Designing a minibinder for a MarR family regulator

A glycine, the one residue with no side chain to shield its backbone, sits among glutamates, lysines and methionines in a helical patch of the target. That target is a DNA-binding MarR family transcriptional regulator from Rhizorhapis, or possibly one domain of it.

Target sequence: MASPSGIEAVSAEEPRDGVTNTRFLDGLVGYWLRRASNVVSADFASTVQEGSGLRSVLVSILSVVDANPGISQTQLGRSLNIQRANMVPLLSGLIDDGLLRREASAEDKRVLDLYITPAGETKLKEATAMIMAHEKRLLASFTAKERQTLIDLLAKITRAEAQ

Starting binder sequence: SWKELLEKARKFKEDLEKAETLEELREALEKFKEASPGDVEGRPEPNMYILGMGGILKNMKKRKPEKVKNAVIDVVDALIDVVEEEVEEEEAQ

Predicted starting complex, target first:
């Protein structure tokens, strides 16, 4: 790696073409996570959301229900870290759009189990194809090893918070 | 076969690059759908990408044709990557 403090001394302090000096922030993981998240979110909105009609959170809900047929609203909320008050309108929207359905549980008819519909499966497949294209473009400069390393490191941060 | 699908996907991309209108984009996709083999070896991944391109054309029909074209090309490029990997694995066996 090039420099011990991450900053080259010769030209790092001079702004060019009106660019502000961000040397302190350049060394902070949190700064780069926020900037990367903004880039990813903006691209997702202009591609996947425009092409599928689904916001990122709705794709996540469909994906988890598809992989876990019969999951309860409570389990889904815990899995995605979405509070009940926020989950209710999201699920109602997906059900009204015909992408999910609710059934009374065979074990306890007071519990409502969630299932993806055929229309929901189709919508999820459409969104998934767009997500693959979105990630290919965002990660075009990465090797497969770099991509996996980034995923592992980001997941490591998430596990530290949960402890 | 994966090799047949790859040839068709590349031809389809060429057709997309020449398209100037939304109708030309739709026509190219319909031609590709009719020519594609559907599932290959029990893998629905090609169908997923075809569905995604159809969704773009349906949901982004009010956008400028060039934006729609670029979005469809991005999806076909992702499909081509997957199919190229499959062809390489077949040739390595």

All structures and binding effects described here come from computation, and none from experiment.

The 93-residue binder meets the target mainly through its third and fourth helices. Helix 3 supplies mostly packing contacts, while helix 4 and the loop before it supply salt bridges. Every mutation is in the binder, and each step is made on and compared with the incumbent, the best design so far.

1. Binder M60 rests against target E50 and G51, and binder K67 forms a salt bridge with that same glutamate. What does M60H+K67L do? Result: a large predicted loss, so the starting design stays. The variant has no reliable placement on the target. Removing a charge pair and replacing a flexible chain with a polar ring could both be costly, but this step cannot separate them.

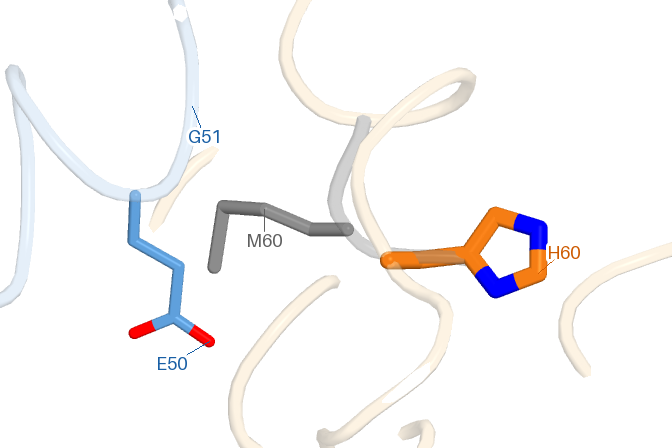
M60H beside target E50 and G51, with the old side chain in gray, the new one in orange and target residues in blue. Each close-up shows one of several predicted models, with close polar atoms joined by dashes; the text follows the consensus of the predictions, so the two can differ.

2. On helix 4, binder A78 lies against target A133. How does A78E fare? Result: it is expected to hurt badly and is dropped. No trustworthy complex emerges. The likely trouble is that glutamate brings length and charge into a close, nonpolar contact, where it would have to shed water.

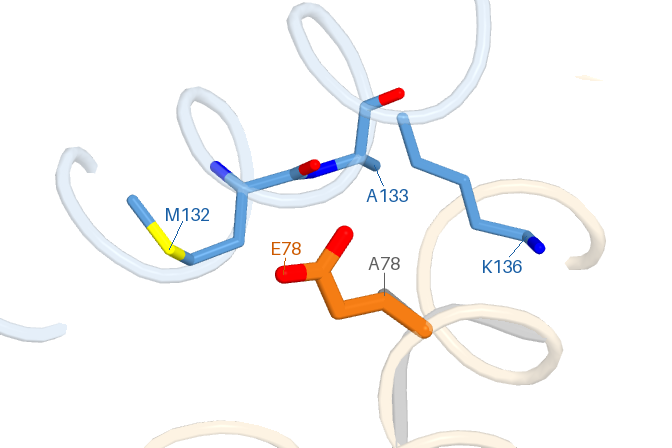
A78E, overlaid on the earlier design's pose, with target M132, A133 and K136.

3. Binder G55, in helix 3, only grazes target G51, E126 and M130. What follows from G55A? Result: the modelled interface improves, and this becomes the incumbent. A55 now packs against target E126, while binder D77 gains contact with target K136 and binder A78 with target M132. The added methyl group probably fills a small gap, and alanine also favors a helix more than glycine does.

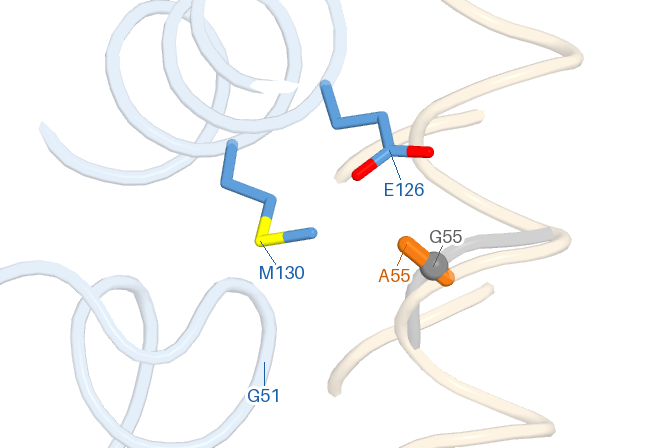
G55A with target G51, E126 and M130.

4. Binder S1, L29 and N47 make no lasting target contact, while A78 now touches target M132 and A133. What is the effect of S1G+L29Y+N47I+A78V? Result: a predicted gain, and all four mutations carry forward. V78 keeps alanine's partners and also reaches target K136, and the other new residues stay off the interface. Binder Y49 loses its packing with target M132, as do binder D77 and D81 with target K136. A snugger fit by valine is plausible, though the credit cannot be assigned to any single mutation.

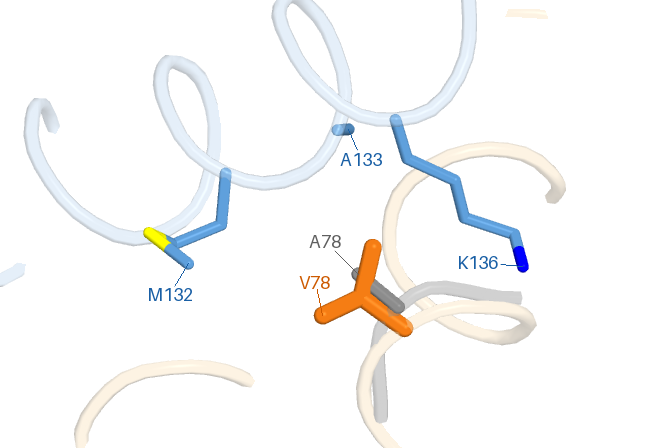
A78V with target M132, A133 and K136.

5. Binder D74 pairs with target R137, and binder V78 sits against target M132, A133 and K136. What happens with D74E+V78F? Result: the pair is predicted to destabilize the complex severely, and the incumbent stands. There is no dependable bound structure to inspect. Phenylalanine may be too bulky for valine's space, or the longer acid may misalign the salt bridge despite keeping its charge.

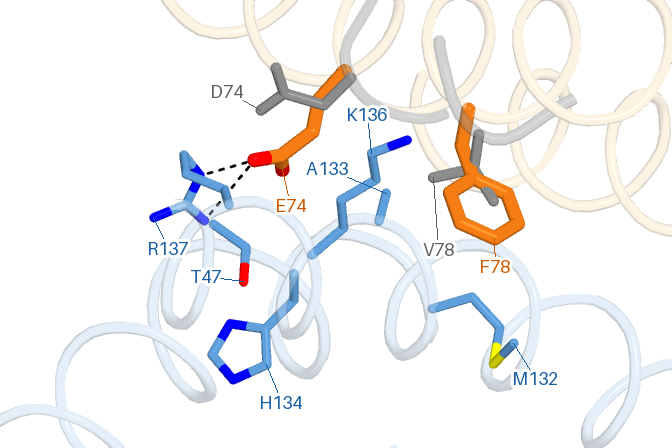
D74E+V78F with target T47, M132, A133, H134, K136 and R137.

6. Binder L51 leans on target K125, and binder R63 pairs with target E50. Binder G52 skims target E126, A129 and M130, as binder D77 does target K136. How does L51F+G52P+R63M+D77E compare? Result: the modelled interface deteriorates sharply, and the set is discarded. The binder's position becomes uncertain. Proline is a natural suspect because it interrupts backbone hydrogen bonding within a helix, but R63M also removes a salt bridge.

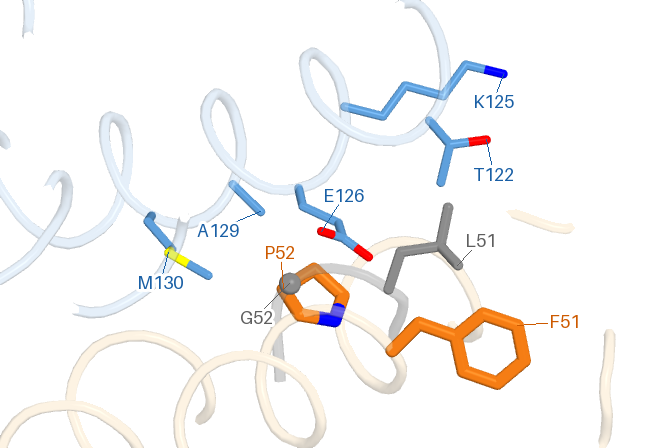
L51F+G52P with target T122, K125, E126, A129 and M130.

7. Neither binder W2, in helix 1, nor binder E41, in a loop, holds a contact with the target. What comes of W2S+E41K? Result: essentially no predicted change, so the incumbent remains. Both positions stay clear of the target. Binder Y49 regains its contact with target M132, without any evident net benefit.

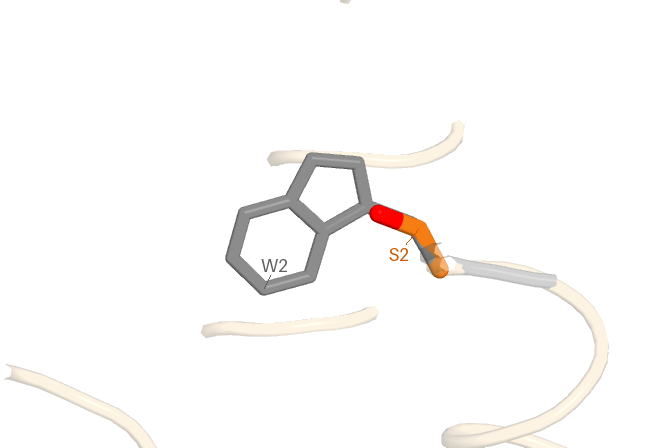
W2S, with no target residue near enough to draw.

8. Binder E20 lies off the interface, Y49 touches target A129, L51 touches target K125, and V78 meets target M132, A133 and K136. What does E20K+Y49F+L51K+V78A do? Result: a large predicted loss, and nothing is kept. No convincing docked arrangement is found. Lysine at binder position 51 could be repelled by target K125. Alanine at position 78 was compatible with earlier complexes, so it seems unlikely to explain the whole loss.

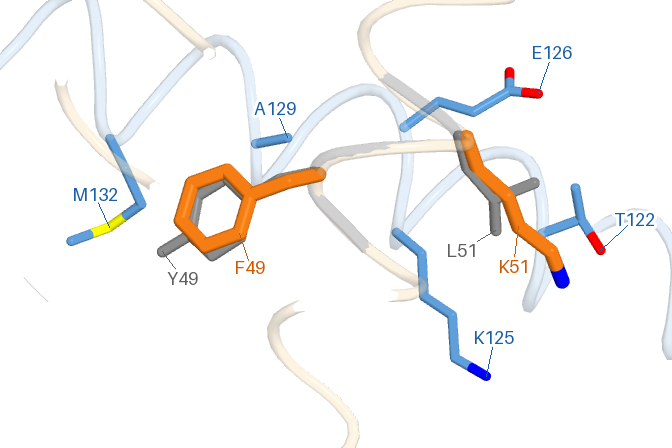
Y49F+L51K, superimposed on the earlier design's pose, with target T122, K125, E126, A129 and M132.

9. Binder P37, in helix 2, has no regular target partner, and binder D77 just brushes target K136. Does P37A+D77N change anything? Result: it is predicted to stabilize the complex and becomes the incumbent. A37 remains away from the target, N77 still only brushes target K136, and binder Y49 recovers its packing with target M132. That recovery also occurred in step 7 without benefit, so the contacts do not explain the gain. Replacing a helical proline might steady the fold.

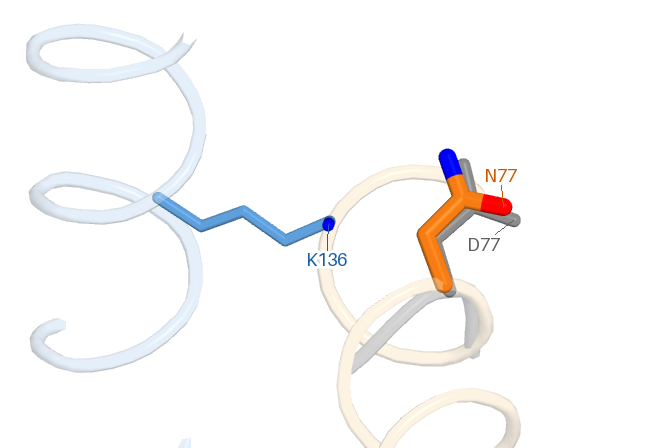
D77N with target K136.

10. Along helix 3, M48 lies across target K125, T128 and A129, while binder L51, A55 and I56 meet target K125, E126 and M130, respectively. How does M48R+L51A+A55V+I56Y fare? Result: it is expected to hurt greatly and is set aside. The variant cannot be placed with confidence. Adding a positive charge near target K125, trimming a leucine and enlarging two packed residues probably spoils the fit of this helix face.

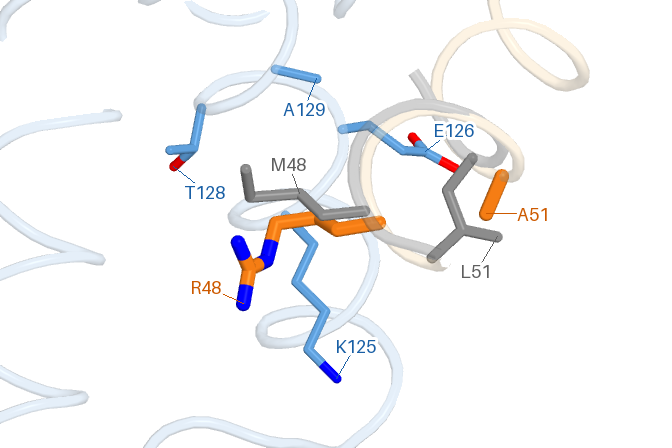
M48R+L51A, overlaid on the earlier design's pose, with target K125, E126, T128 and A129.

11. Binder A55 contacts target E126, and binder N77 is at the fringe of target K136. What happens when A55G+N77D restores the starting residues? Result: a predicted loss, so A55 and N77 stay. G55 again only grazes target G51, E126 and M130, while D77 sits much as asparagine did. This agrees with step 3 on the value of the methyl group, although position 77 may contribute.

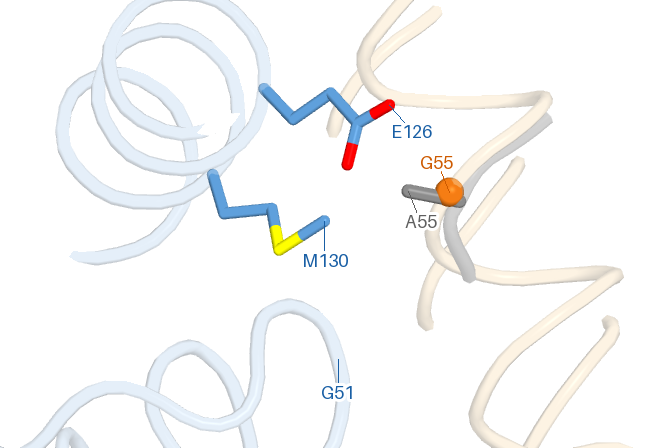
A55G with target G51, E126 and M130.

12. Binder E17, in helix 1, makes no sustained target contact. What is the effect of E17Q? Result: the modelled interface is about the same, and the incumbent is retained. Q17 finds no target partner either, which suggests that this charge matters little to the complex.

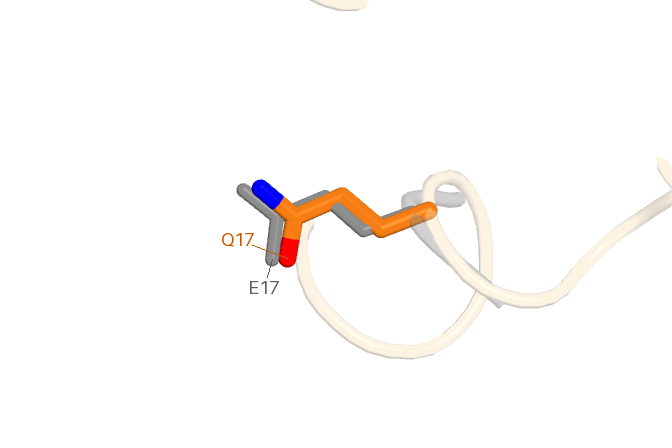
E17Q, with no target residue within drawing range.

13. Binder E4 and R26, in helices 1 and 2, and A71 and V76, in helix 4, all lack persistent target contacts. What follows from E4D+R26I+A71Q+V76A? Result: the set is predicted to destabilize the complex strongly and is rejected. No reliable binding arrangement remains, and the old contacts offer no explanation. The mutations may disturb the binder's own packing, or the longer Q71 may crowd the nearby target surface.

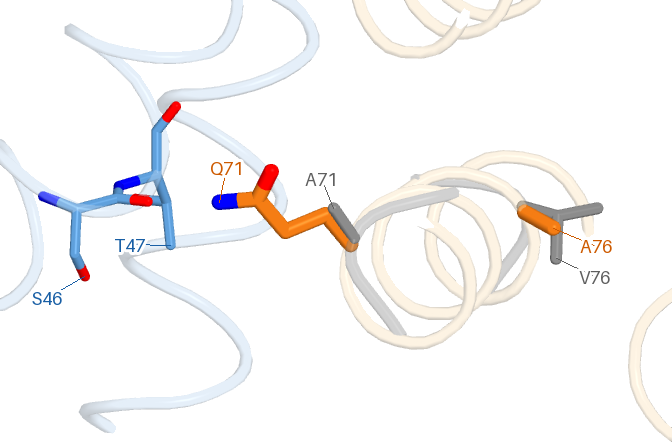
A71Q+V76A, placed on the earlier design's pose, with target S46 and T47.

14. Binder E86 lies late in helix 4, without a steady partner on the target. How does E86A compare? Result: neither a clear predicted gain nor a loss, and E86 stays. Alanine also makes no lasting contact, consistent with a position beyond the binding face.

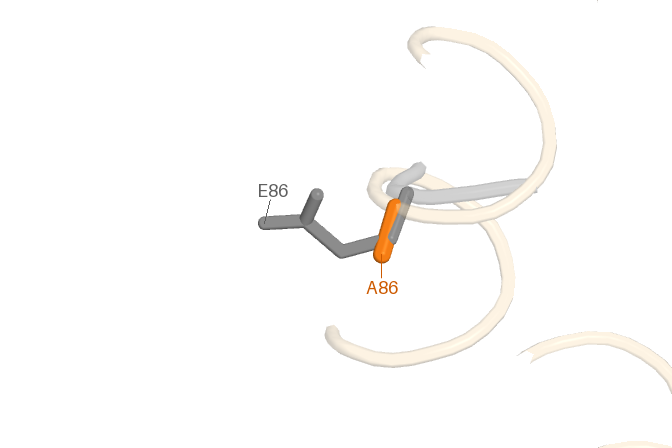
E86A, with no target residue close enough to show.

15. Binder M60 still rests against target E50 and G51. What does M60H do alone? Result: the modelled interface deteriorates severely, so methionine is kept. The binder has no well-defined position even with K67 present, so M60H could have been enough to cause the loss in step 1. A flexible, nonpolar methionine probably settles against the target glycine in a way that a rigid, polar ring cannot.

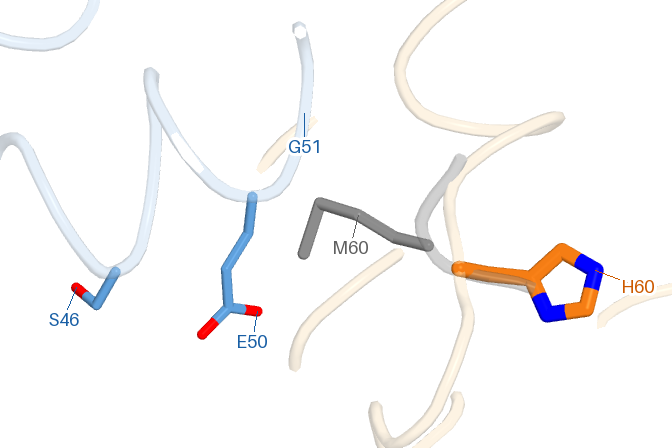
M60H, superimposed on the earlier design's pose, with target S46, E50 and G51.

16. Binder Y49 covers target A129 and M132, L51 meets target K125, A55 meets target E126, and M60 meets target E50 and G51. What comes of Y49R+L51A+A55S+M60W? Result: a large predicted loss leaves the incumbent in place. No credible complex is available to examine. Another ring at position 60 fits the reasoning of step 15, but the accompanying mutations also make helix 3 less hydrophobic.

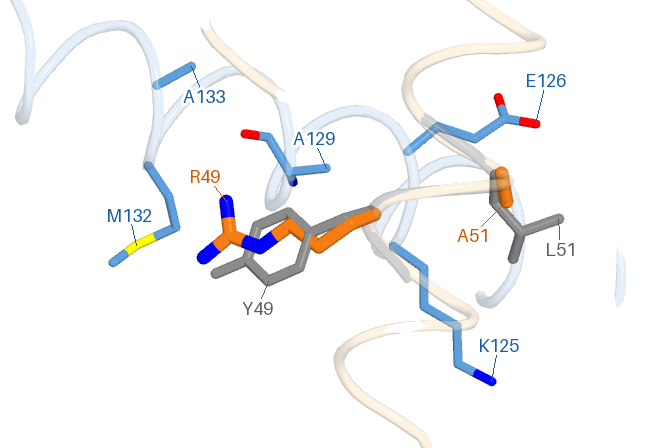
Y49R+L51A, overlaid on the earlier design's pose, with target K125, E126, A129, M132 and A133.

17. Binder N59 nestles against target G51 and hydrogen-bonds to its backbone, while binder V78 contacts target M132, A133 and K136. How does N59Y+V78I fare? Result: it is expected to hurt substantially and is not adopted. The bound geometry is uncertain. Tyrosine is unlikely to reproduce the short amide's hydrogen bond, and isoleucine may overfill valine's space, though neither is tested alone.

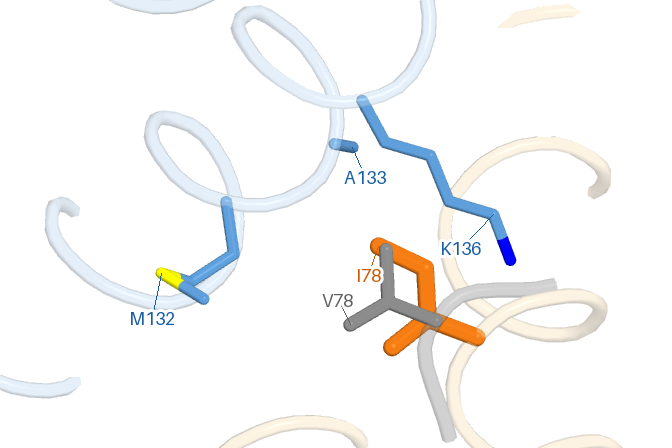
V78I with target M132, A133 and K136.

18. Binder P65, near the start of helix 4, has no consistent target contact. What happens with P65V? Result: a predicted loss, and proline stays. V65 does not engage the target either, so contacts cannot account for the outcome. Proline often suits the first turn of a helix, and here it may help orient the neighboring binder residues R63 and K67.

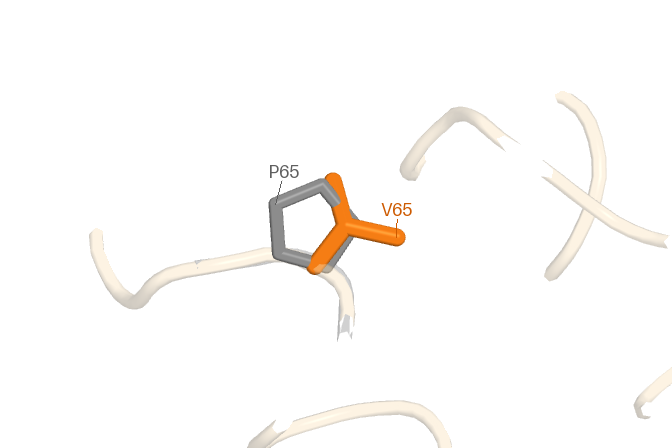
P65V, with no target residue near enough to appear.

The best design is the incumbent from step 9, a large predicted gain over the start, with a confidently modelled interface. It carries S1G+L29Y+P37A+N47I+G55A+D77N+A78V, of which only G55A shows its predicted benefit in isolation.

Final binder sequence: GWKELLEKARKFKEDLEKAETLEELREAYEKFKEASAGDVEGRPEPIMYILGMGAILKNMKKRKPEKVKNAVIDVVNVLIDVVEEEVEEEEAQ

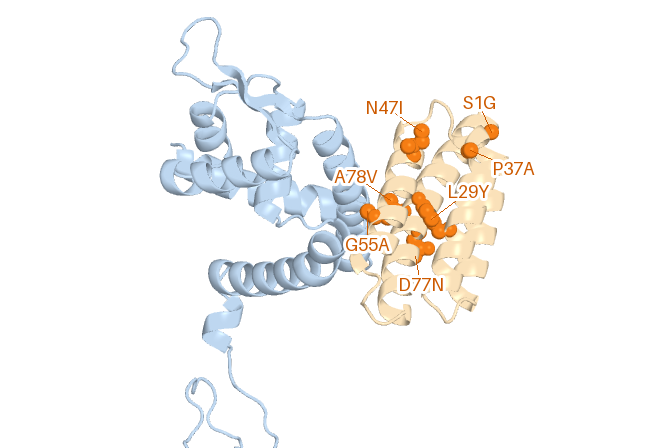
The whole final complex, with the target in pale blue, the binder in pale orange and side chains that differ from the start as orange spheres.

The predictions favor a largely nonpolar face on binder helix 3. M48, Y49 and L51 cover target K125, T128, A129 and M132, and binder I56 meets target M130. Position 55 does better with alanine than glycine against target E126. At target G51, the favored design offers a short amide, N59, to hydrogen-bond with the backbone, and a flexible methionine, M60, to pack alongside.

On helix 4, the predictions favor a small nonpolar residue at position 78, with valine facing target M132, A133 and K136 in the best design. Complementary charges complete the interface: binder R63 and K67 for target E50, binder D74 for target R137, and binder D81 for target K136. None of these salt bridges is tested alone.

The clearest things to avoid in the binder are histidine at 60, glutamate at 78 and, less severely, valine in place of P65. Proline within helix 3, new positive charges on its packing face and bulkier residues at 59 or 78 are also suspect, although they appear only in combinations. Binder positions 2, 17, 41 and 86 tolerate the mutations tried, but a lack of target contact does not by itself make a position safe to change.